The binder covers a largely helical surface of its target, a PIN domain-containing protein from Halobacteria. Acidic side chains cluster on this surface and its adjoining loops, next to patches of aliphatic and aromatic residues. All structures and binding outcomes described here are computed, and none has been measured.

Target sequence: MYVDTDVVLAVLKADDWLSSAVDLEKIPDPKTSVATCIEVQYAMQDEWDRERRTTVHEQLADEGVQLVPLRFEHIDAGSTLQRAYERLNLFDAVHLGVATVLDETVVSTDTLYPEIQEIEHIDPRDLE

The starting binder, an antibody Fv: VH: EVTLKESGPALVKPTQTLTLTCTFSGFSFNFRLIDAGWIRQPPGKALEWLANIFLRQYEAYNPSLKNRLTISKDTSKNQVVLTMTNMDPVDTATYYCARILSVYLAVWGQGTMVTVSS VL: DIQMTQSPSSLSASVGDRVTITCLASEDIDDKLAWYQQKPGKAPKLLIYAADKLQSGVPSRFSGSGSGTDYTLTISSLQPEDFATYYCQQSEGPLFTFGGGTKVEIK

Computed backbone of the complex, before any changes:
């Protein structure tokens, strides 16, 4: 399954008092892309120090999440989706592009993803 | 730099439902990744925490107001929304939204005055 | 609920004075304490987070200390711009609680 940045952050931020609603043991063969690492760096720039922000790939490896390299075919698939669904932002388009090329179900809390017919989507709360 | 703006001043009647919006701007990452809260302050009184919405983990509410409050995100408008039912004159206050970094209210809006009058 | 007892409720001080404000938590909050400054007609501003960490852009005359249930904000040499109301706030769990505030006045 392809895990979106919101799922990744729910896992990686669980070292605070906030409990994670996501259990990676319930996600078969979890993977994400390099785009997630970029999003986490921007989203955590005011919370995490530079070392933590720039080592997201190591943190993902420690959690057993495979990191997929970005290729032009992912970008092209994402651009096609973005033209069909104008509400998709750039990072959404990239995530869904990767998931489409890999033929993976997307795990995300994004309420737009259920409306996109080209993808299989599941909310992480529905995994249990 | 991330900035927050509450909906403009509001005048509501007792028993009506209040809906406040907090619009976020000045960020380049997906809005669904933002943690936020709402706080109020009656004139001349202390700050009172109302509700938080965290990155998909859960919503938290002030227990004394729990049955009256709903916090949500509208990702299409970059907004955090607070709804408060059954308004009363004692709910007259300035309402602030704030961005949460870790577990701290790091960036505040300017606040909006809500007046509840009979 | 974790209750926060902030003292004093008000104080009068002169420019250059050392000012101390205390917060007592009803249970251990594991340094998950913030201090905010609020000037009249303005939104609060974060000064101190995690009990003793200075927020970016905050003058070094502000410091936080304490642990467990007892926390202190100190202003080492009060300046004219420091006359304001100060609030502590705990975030040990999902339910945040503010102290009652301390108004710092001239004289």
């Amino acid at each position: 399954m392809y895990v979106d940045t919101d799922v990744v952050l729910a896992v990686l931020k669980a070292d605070d008092w906030l409990s994670s609603a996501v259990d990676l043991e319930k996600i078969p063969d979890p993977k994400t892309s390099v785009a997630t690492c970029i999003e986490v760096q921007y989203a955590m720039q005011d919370e995490w120090d530079r070392e933590r922000r720039t080592t997201v790939h190591e943190q993902l490896a420690d959690e057993g999440v495979q990191l997929v390299p970005l290729r032009f075919e992912h970008i092209d698939a994402g651009s096609t989706l973005q033209r069909a669904y104008e509400r998709l932002n750039l990072f959404d388009a990239v995530h869904l592009g990767v998931a489409t090329v890999l033929d993976e179900t997307v795990v995300s809390t994004d309420t737009l993803y259920p409306e996109i017919q080209e993808i299989e989507h599941i909310d992480p709360r529905d995994l249990e | 730099e991330v900035t927050l703006k509450e909906s403009g001043p509001a005048l509501v009647k007792p028993t009506q439902t209040l809906t406040l919006t907090c619009t976020f701007s000045g960020f380049s990452f997906n809005f669904r990744l933002i943690d936020a809260g709402w706080i109020r302050q009656p004139p001349g009184k202390a700050l009172e925490w109302l509700a938080n919405i965290f990155l998909r983990q859960y919503e938290a509410y002030n227990p004394s107001l729990k049955n009256r409050l709903t916090i949500s995100k509208d990702t299409s408008k970059n907004q955090v929304v607070l709804t408060m039912t059954n308004m009363d004159p004692v709910d007259t206050a300035t309402y602030y939204c704030a961005r949460i970094l870790s577990v701290y209210l790091a960036v505040w809006g300017q606040g909006t005055m809500v007046t509840v009058s009979s | 609920d974790i209750q926060m007892t902030q003292s004093p409720s008000s104080l009068s001080a002169s420019v250059g004075d050392r000012v101390t404000i205390t917060c007592l938590a009803s249970e251990d909050i594991d340094d998950k304490l913030a201090w905010y400054q609020q000037k009249p007609g303005k939104a609060p501003k974060l000064l101190i987070y995690a009990a003793d960490k200075l927020q970016s852009g905050v003058p070094s005359r502000f410091s936080g200390s304490g642990s467990g249930t007892d926390y202190t904000l100190t202003i080492s040499s009060l300046q004219p711009e420091d006359f304001a109301t100060y609030y502590c706030q705990q975030s040990e769990g999902p339910l945040f609680t503010f102290g009652g505030g301390t108004k710092v006045e001239i004289k």

Binder residues carry H: for the heavy chain or L: for the light chain, while target residues have no prefix. Numbering is sequential along each chain and follows no antibody scheme. Each round makes a replacement in the running best, initially the starting binder, and compares the two.

## Round 1: H:Phe29Asn

Let's talk about H:Phe29Asn, which is predicted to hurt binding. In CDR-H1, the phenylalanine ring rests against the target's Tyr42 and Ala43. Asparagine is smaller and polar, so it probably covers this patch poorly. The variant cannot be placed reliably on the target, leaving its own contacts unknown. Phenylalanine stays.

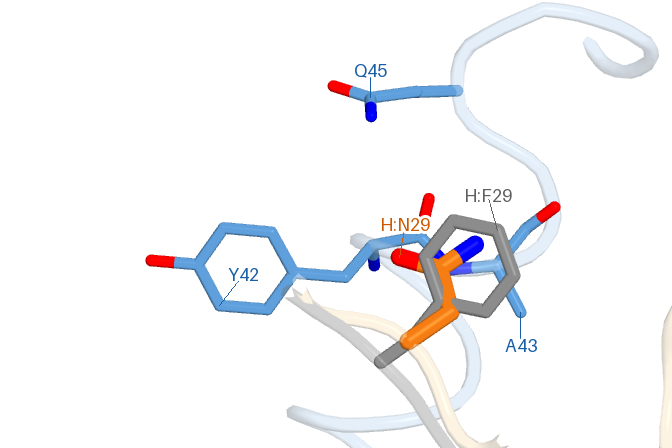
H:Phe29Asn overlaid on the earlier pose near Tyr42, Ala43 and Gln45, with the old side chain gray, the new one orange and target residues blue. These views use one predicted model apiece and draw its polar contacts as dashes; some don't hold up in repeat predictions, and the text doesn't count them.

## Round 2: H:Leu101Asp

Introducing H:Leu101Asp sharply decreases predicted affinity. This CDR-H3 leucine lies against Asp46 and Glu47. No dependable structure emerges for the variant, but aspartate would bring a negative charge up to those carboxylates, making repulsion a likely cause. Leucine is kept.

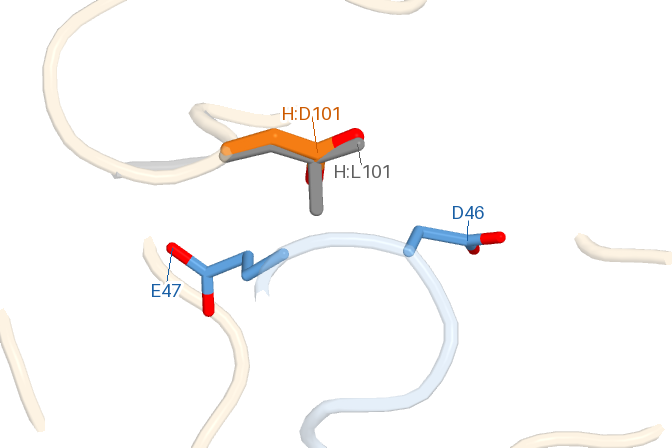
H:Leu101Asp overlaid on the earlier pose, beside Asp46 and Glu47.

## Round 3: H:Arg99Asn

As for H:Arg99Asn, the variant is modelled to bind far more loosely. The arginine, also in CDR-H3, forms a salt bridge with Asp46. Asparagine has neither its charge nor its reach and presumably loses the pairing, although the variant's placement is uncertain. Arginine remains.

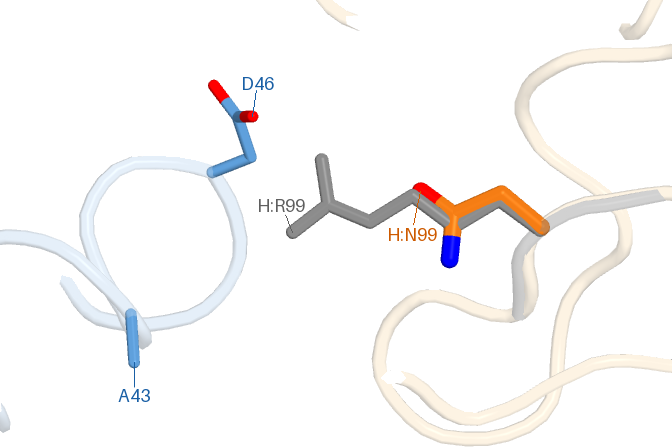
H:Arg99Asn superimposed on the earlier pose, with Ala43 and Asp46.

## Round 4: H:Arg32Ala

Once H:Arg32Ala is made, binding is expected to fall far below the running best. From CDR-H1, the arginine forms salt bridges with Asp4, Asp6 and Asp92. The variant has no trustworthy pose, but a methyl group would leave this acidic cluster without its countercharge, which plausibly explains the loss. The replacement is dropped.

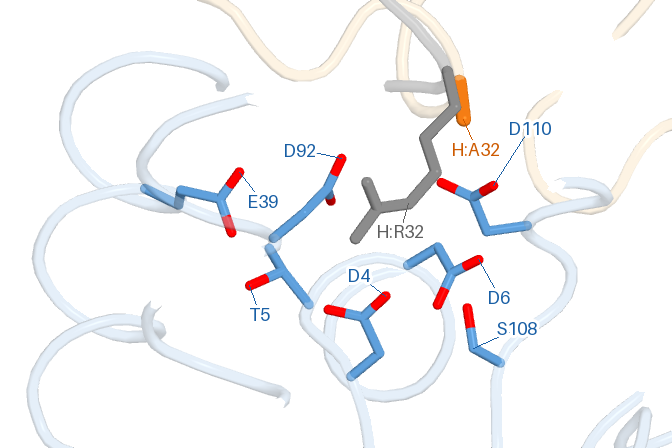
H:Arg32Ala overlaid on the earlier pose, among residues including Asp4, Asp6, Glu39, Asp92 and Asp110.

## Round 5: H:Phe29Gly

Here H:Phe29Gly lowers predicted binding. Glycine offers no side chain to Tyr42 and Ala43 and may also loosen the loop, though the modelled complex is too uncertain to tell. Asparagine and glycine both lack the ring, which suggests that its packing matters. Phenylalanine is retained.

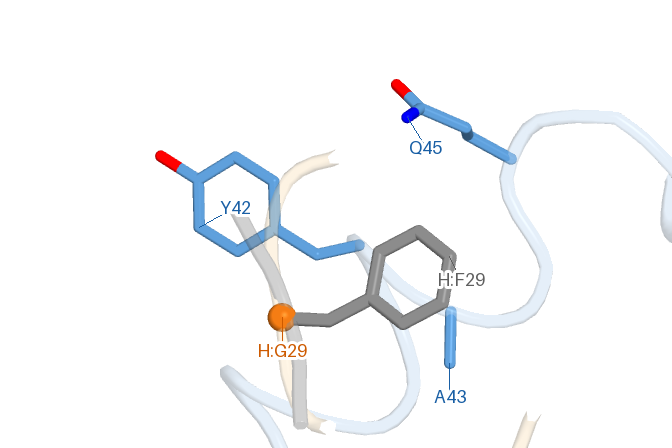
H:Phe29Gly laid onto the earlier pose, near Tyr42, Ala43 and Gln45.

## Round 6: H:Phe54Gly

Relative to the running best, H:Phe54Gly is predicted to make a much poorer binder. This CDR-H2 phenylalanine sits against Leu18, a pairing that shields nonpolar surface from water. With no reliable pose for the variant, we can only infer that lost packing, perhaps with added flexibility, is responsible. The starting binder remains the running best.

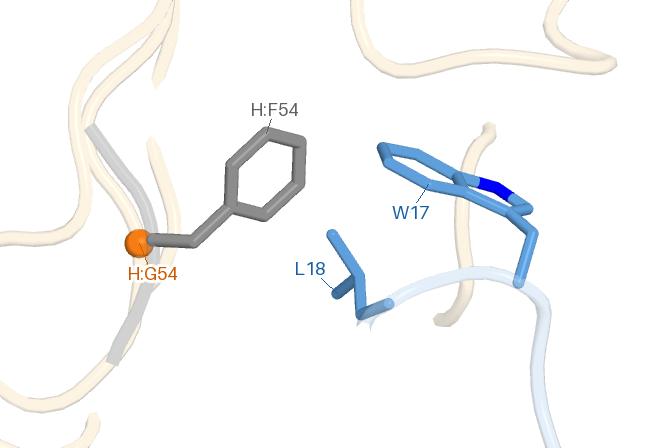
H:Phe54Gly overlaid on the earlier pose, beside Trp17 and Leu18.

## Round 7: H:Asn30Met

Let's turn to H:Asn30Met, which hurts computed binding. The CDR-H1 asparagine makes a hydrogen bond to Asp92. Methionine's longer, nonpolar side chain cannot donate such a bond and probably suits these acidic surroundings less well. Where it would settle is unresolved, and asparagine stays.

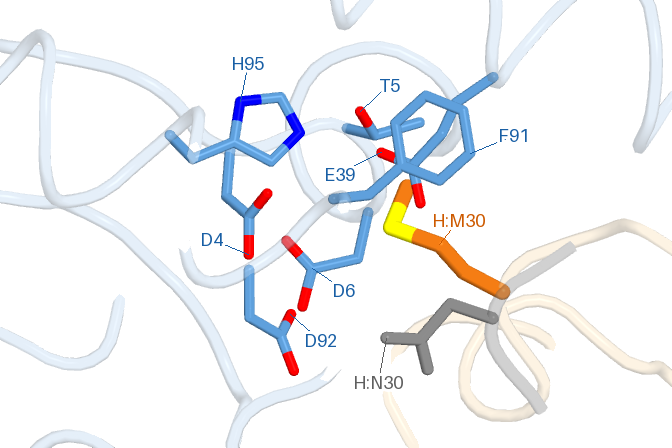
H:Asn30Met superimposed on the earlier pose, with neighbours including Asp4, Glu39, Asp92 and His95.

## Round 8: H:Leu55Val

Introducing H:Leu55Val increases predicted affinity. In CDR-H2, leucine leans on Leu9, whereas valine lies against Asp6. Elsewhere, L:Glu92 gains a backbone hydrogen bond to Trp17.

Valine is still hydrophobic, but it is shorter and branches closer to the backbone, which may let the Fv seat itself a little differently. The contacts alone do not establish the cause of the gain. H:Val55 is carried forward.

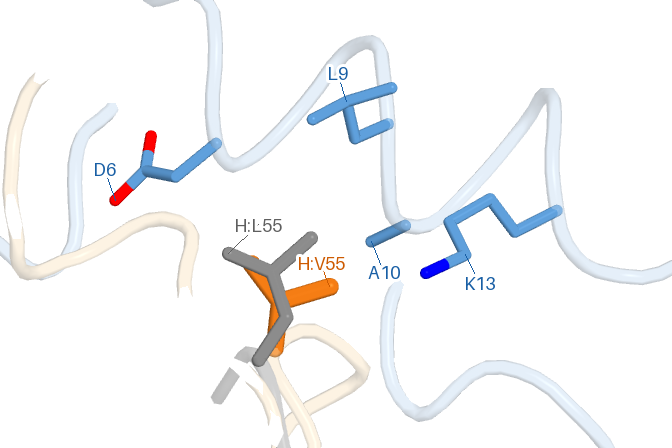
H:Leu55Val with Asp6, Leu9, Ala10 and Lys13.

## Round 9: H:Arg99Gln

As for H:Arg99Gln, the binder is expected to hold the target far more loosely. The salt bridge to Asp46 is again at stake, and the variant yields no dependable structure. Glutamine reaches farther than asparagine but is equally neutral, so the two results suggest a need for arginine's charge, perhaps along with its full length. Arginine is kept.

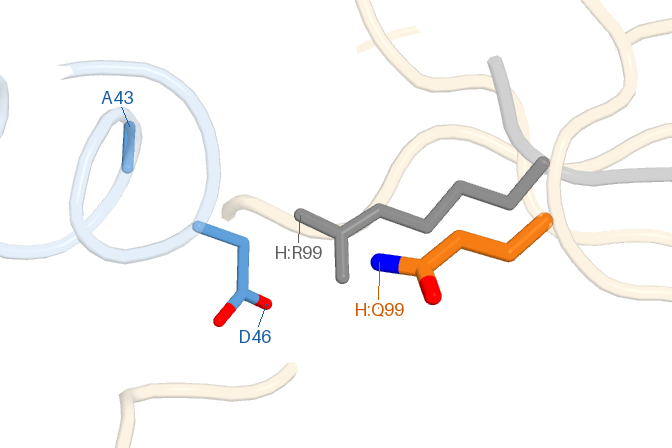
H:Arg99Gln beside Ala43 and Asp46.

## Round 10: H:Arg56Tyr

Once H:Arg56Tyr is in place, binding is expected to increase. In the running best, this CDR-H2 arginine lies along Ala10, Lys13 and Leu18. It also makes a hydrogen bond to the backbone of Lys13, and its own backbone bonds to that of Ala21. Tyrosine instead nestles among Val7, Ala10, Ala21, Val22, Thr109, Pro124 and Arg125.

Nearby, H:Gln57 gains a hydrogen bond to the backbone of Thr109, and H:Tyr58 comes to rest on Trp17. In exchange, H:Arg32 loses its packing against Asp6, H:Val103 loses its packing against Trp17, and the backbone bond from L:Glu92 to Trp17 disappears. The rigid ring probably fills its largely nonpolar niche well enough to outweigh these losses. H:Tyr56 joins H:Val55 in the running best.

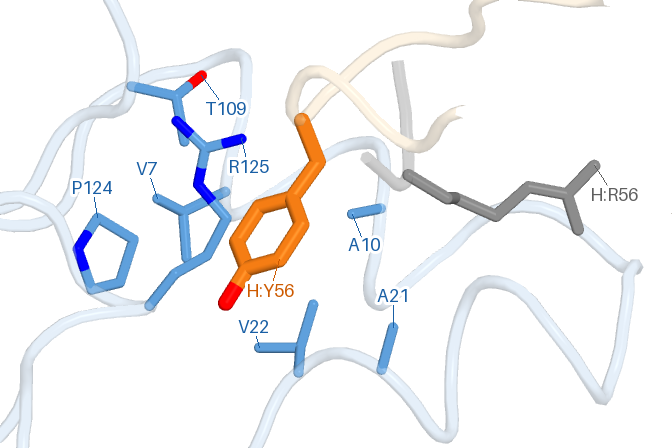
H:Arg56Tyr among Val7, Ala10, Ala21, Val22, Thr109, Pro124 and Arg125.

## Round 11: L:Pro94Leu

Here L:Pro94Leu greatly lowers modelled binding. The CDR-L3 proline rests against Trp17, while the leucine variant cannot be positioned with confidence. Since leucine is also nonpolar, hydrophobicity alone seems insufficient. Proline's compact ring, or its restraint of the backbone, may be what counts. Proline stays.

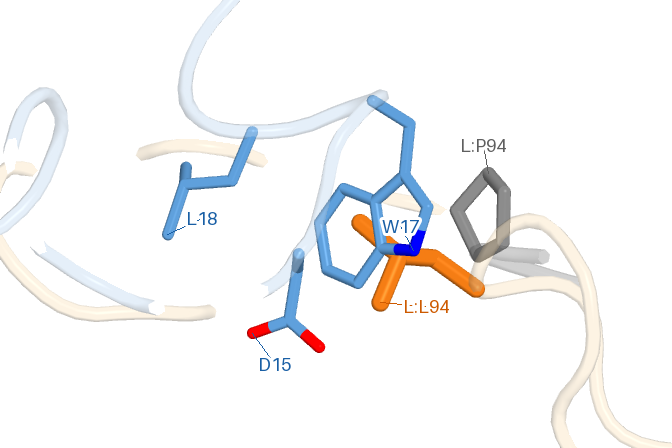
L:Pro94Leu overlaid on the earlier pose, near Asp15, Trp17 and Leu18.

## Round 12: H:Asn30Leu

Relative to the running best, H:Asn30Leu gives a far poorer predicted binder. In this background the asparagine only grazes Glu39, Asn89 and Asp92, so lost contacts hardly explain the size of the drop. The variant's pose is uncertain, but leucine, like methionine, may be unwelcome in such a polar space. Asparagine is retained.

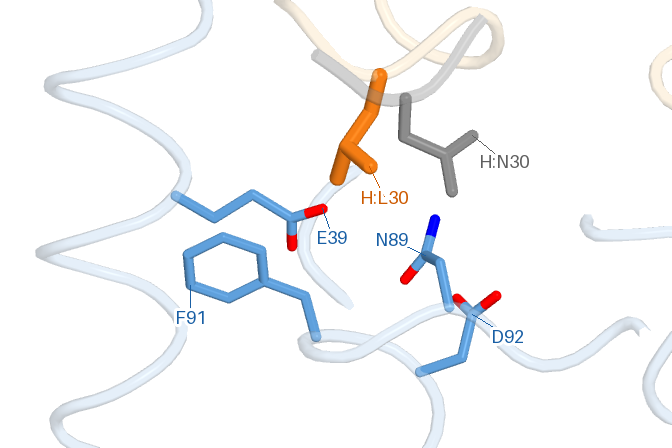
H:Asn30Leu laid onto the earlier pose, with Glu39, Asn89, Phe91 and Asp92.

## Round 13: L:Gly93Ser

Let's talk about L:Gly93Ser, which leaves predicted binding about the same. At this CDR-L3 position, glycine and serine both just brush Trp17, so there appears to be room for a small side chain. H:Val103 picks up packing against Asp15 and Trp17, without evident benefit. The running best keeps glycine.

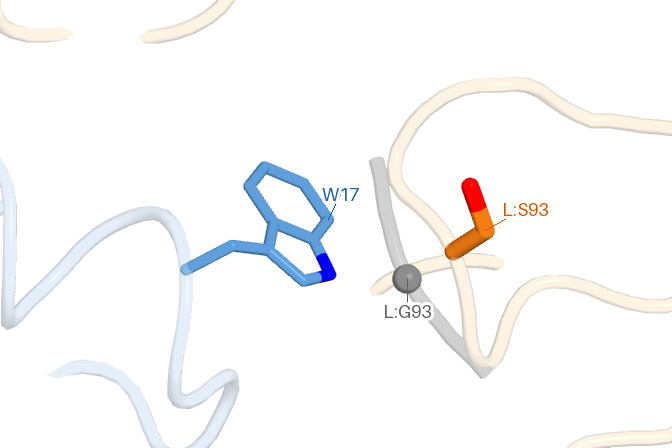
L:Gly93Ser beside Trp17.

## Round 14: H:Ser28Arg

Introducing H:Ser28Arg greatly decreases computed affinity. The CDR-H1 serine sits against Tyr42 and forms a hydrogen bond with it, whereas arginine makes only glancing contact. Farther away, H:Gln57 loses its bond to the Thr109 backbone and H:Tyr58 its packing against Ala21, although H:Val103 gains contact with Trp17.

A long, charged side chain apparently cannot reproduce serine's close fit, and it may disturb the seating of CDR-H2 as well. Serine stays.

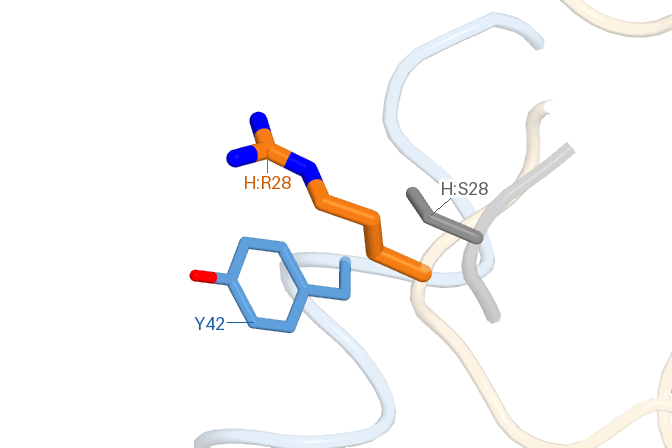
H:Ser28Arg beside Tyr42.

## Round 15: L:Pro94Gly

As for L:Pro94Gly, the variant is predicted to bind much more loosely. Where proline presses against Trp17, glycine scarcely reaches it. Both a larger and a smaller residue fare badly here, supporting the idea that proline's shape and rigidity matter. Proline is kept.

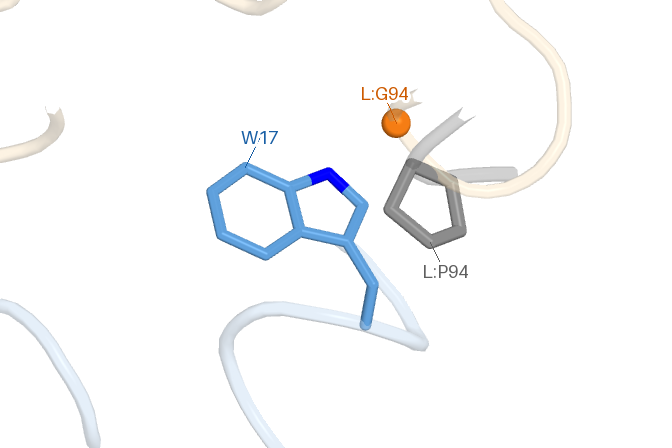
L:Pro94Gly beside Trp17.

## Round 16: H:Val103Asn

Once H:Val103Asn is made, binding is expected to rise above the running best. This CDR-H3 valine only skims Asp15 and Trp17, while asparagine forms a hydrogen bond to Asp15. Elsewhere, H:Tyr56 gains a backbone hydrogen bond to Asp6, H:Arg32 loses a salt bridge with Glu39, and H:Leu33 stops packing against Asp6.

An amide is a more suitable neighbour for a carboxylate than valine's methyl groups are. That probably contributes to the gain, though the other shifts may also play a part. H:Asn103 is carried forward.

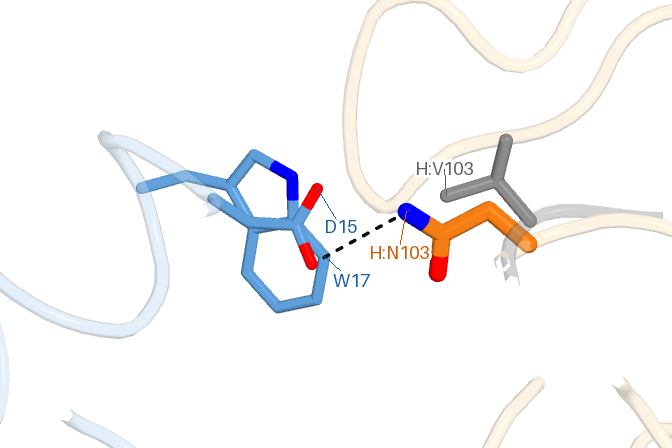
H:Val103Asn with Asp15 and Trp17.

## Round 17: H:Asn30Leu

Here H:Asn30Leu, now made alongside H:Asn103, steeply lowers predicted binding. In this running best, H:Asn30 forms hydrogen bonds with Asn89 and Asp92, which a leucine side chain cannot do. The variant again lacks a reliable pose, but the result fits a preference for a small polar residue. Asparagine remains.

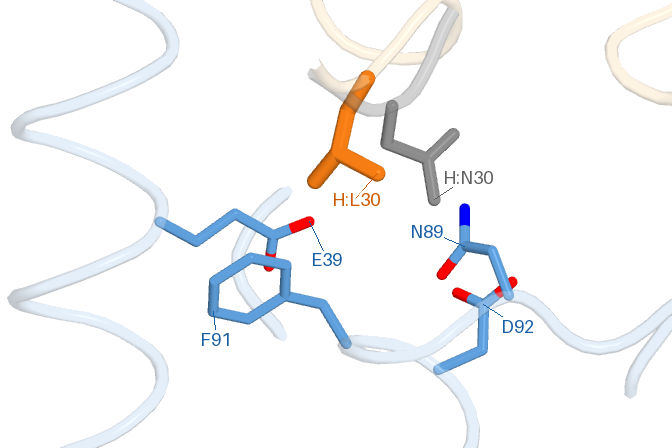
H:Asn30Leu overlaid on the earlier pose, near Glu39, Asn89, Phe91 and Asp92.

## The overall best and what the target favors

The best design of the series combines H:Leu55Val, H:Arg56Tyr and H:Val103Asn. It is predicted to bind far better than the starting binder, and its interface is modelled with confidence.

Its sequence: VH: EVTLKESGPALVKPTQTLTLTCTFSGFSFNFRLIDAGWIRQPPGKALEWLANIFVYQYEAYNPSLKNRLTISKDTSKNQVVLTMTNMDPVDTATYYCARILSNYLAVWGQGTMVTVSS VL: DIQMTQSPSSLSASVGDRVTITCLASEDIDDKLAWYQQKPGKAPKLLIYAADKLQSGVPSRFSGSGSGTDYTLTISSLQPEDFATYYCQQSEGPLFTFGGGTKVEIK

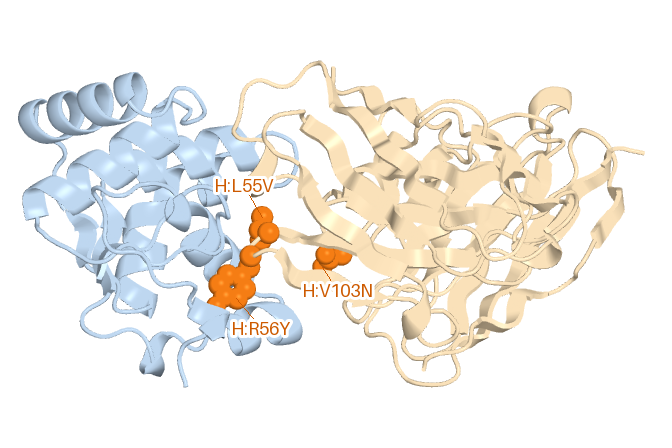
The whole final complex, with the target pale blue, the binder pale orange and the side chains that differ from the start as orange spheres.

Opposite the target's acidic residues, the predictions favor positive charges and hydrogen bond donors. In the best design, H:Arg32 pairs with Asp4, Asp92 and Asp110, and H:Arg99 with Asp46. Compact polar side chains make the closer links: H:Asn30 to Asn89 and Asp92, H:Asn103 to Asp15, and H:Ser28 to Tyr42.

On the less polar patches, they favor rings. H:Phe29 covers Tyr42 and Ala43, H:Phe54 and L:Pro94 meet Trp17, and H:Tyr56 occupies the niche around Val7, Val22 and Pro124. Valine is preferred to leucine at H:55, where it lies against Leu9 in the final model, while L:93 accepts either glycine or serine.

The predictions argue against neutralizing H:Arg32 or H:Arg99, or placing an acid at H:101 beside Asp46 and Glu47. They also disfavor methionine or leucine at H:30, arginine at H:28, and removing the rings at H:29, H:54 or L:94.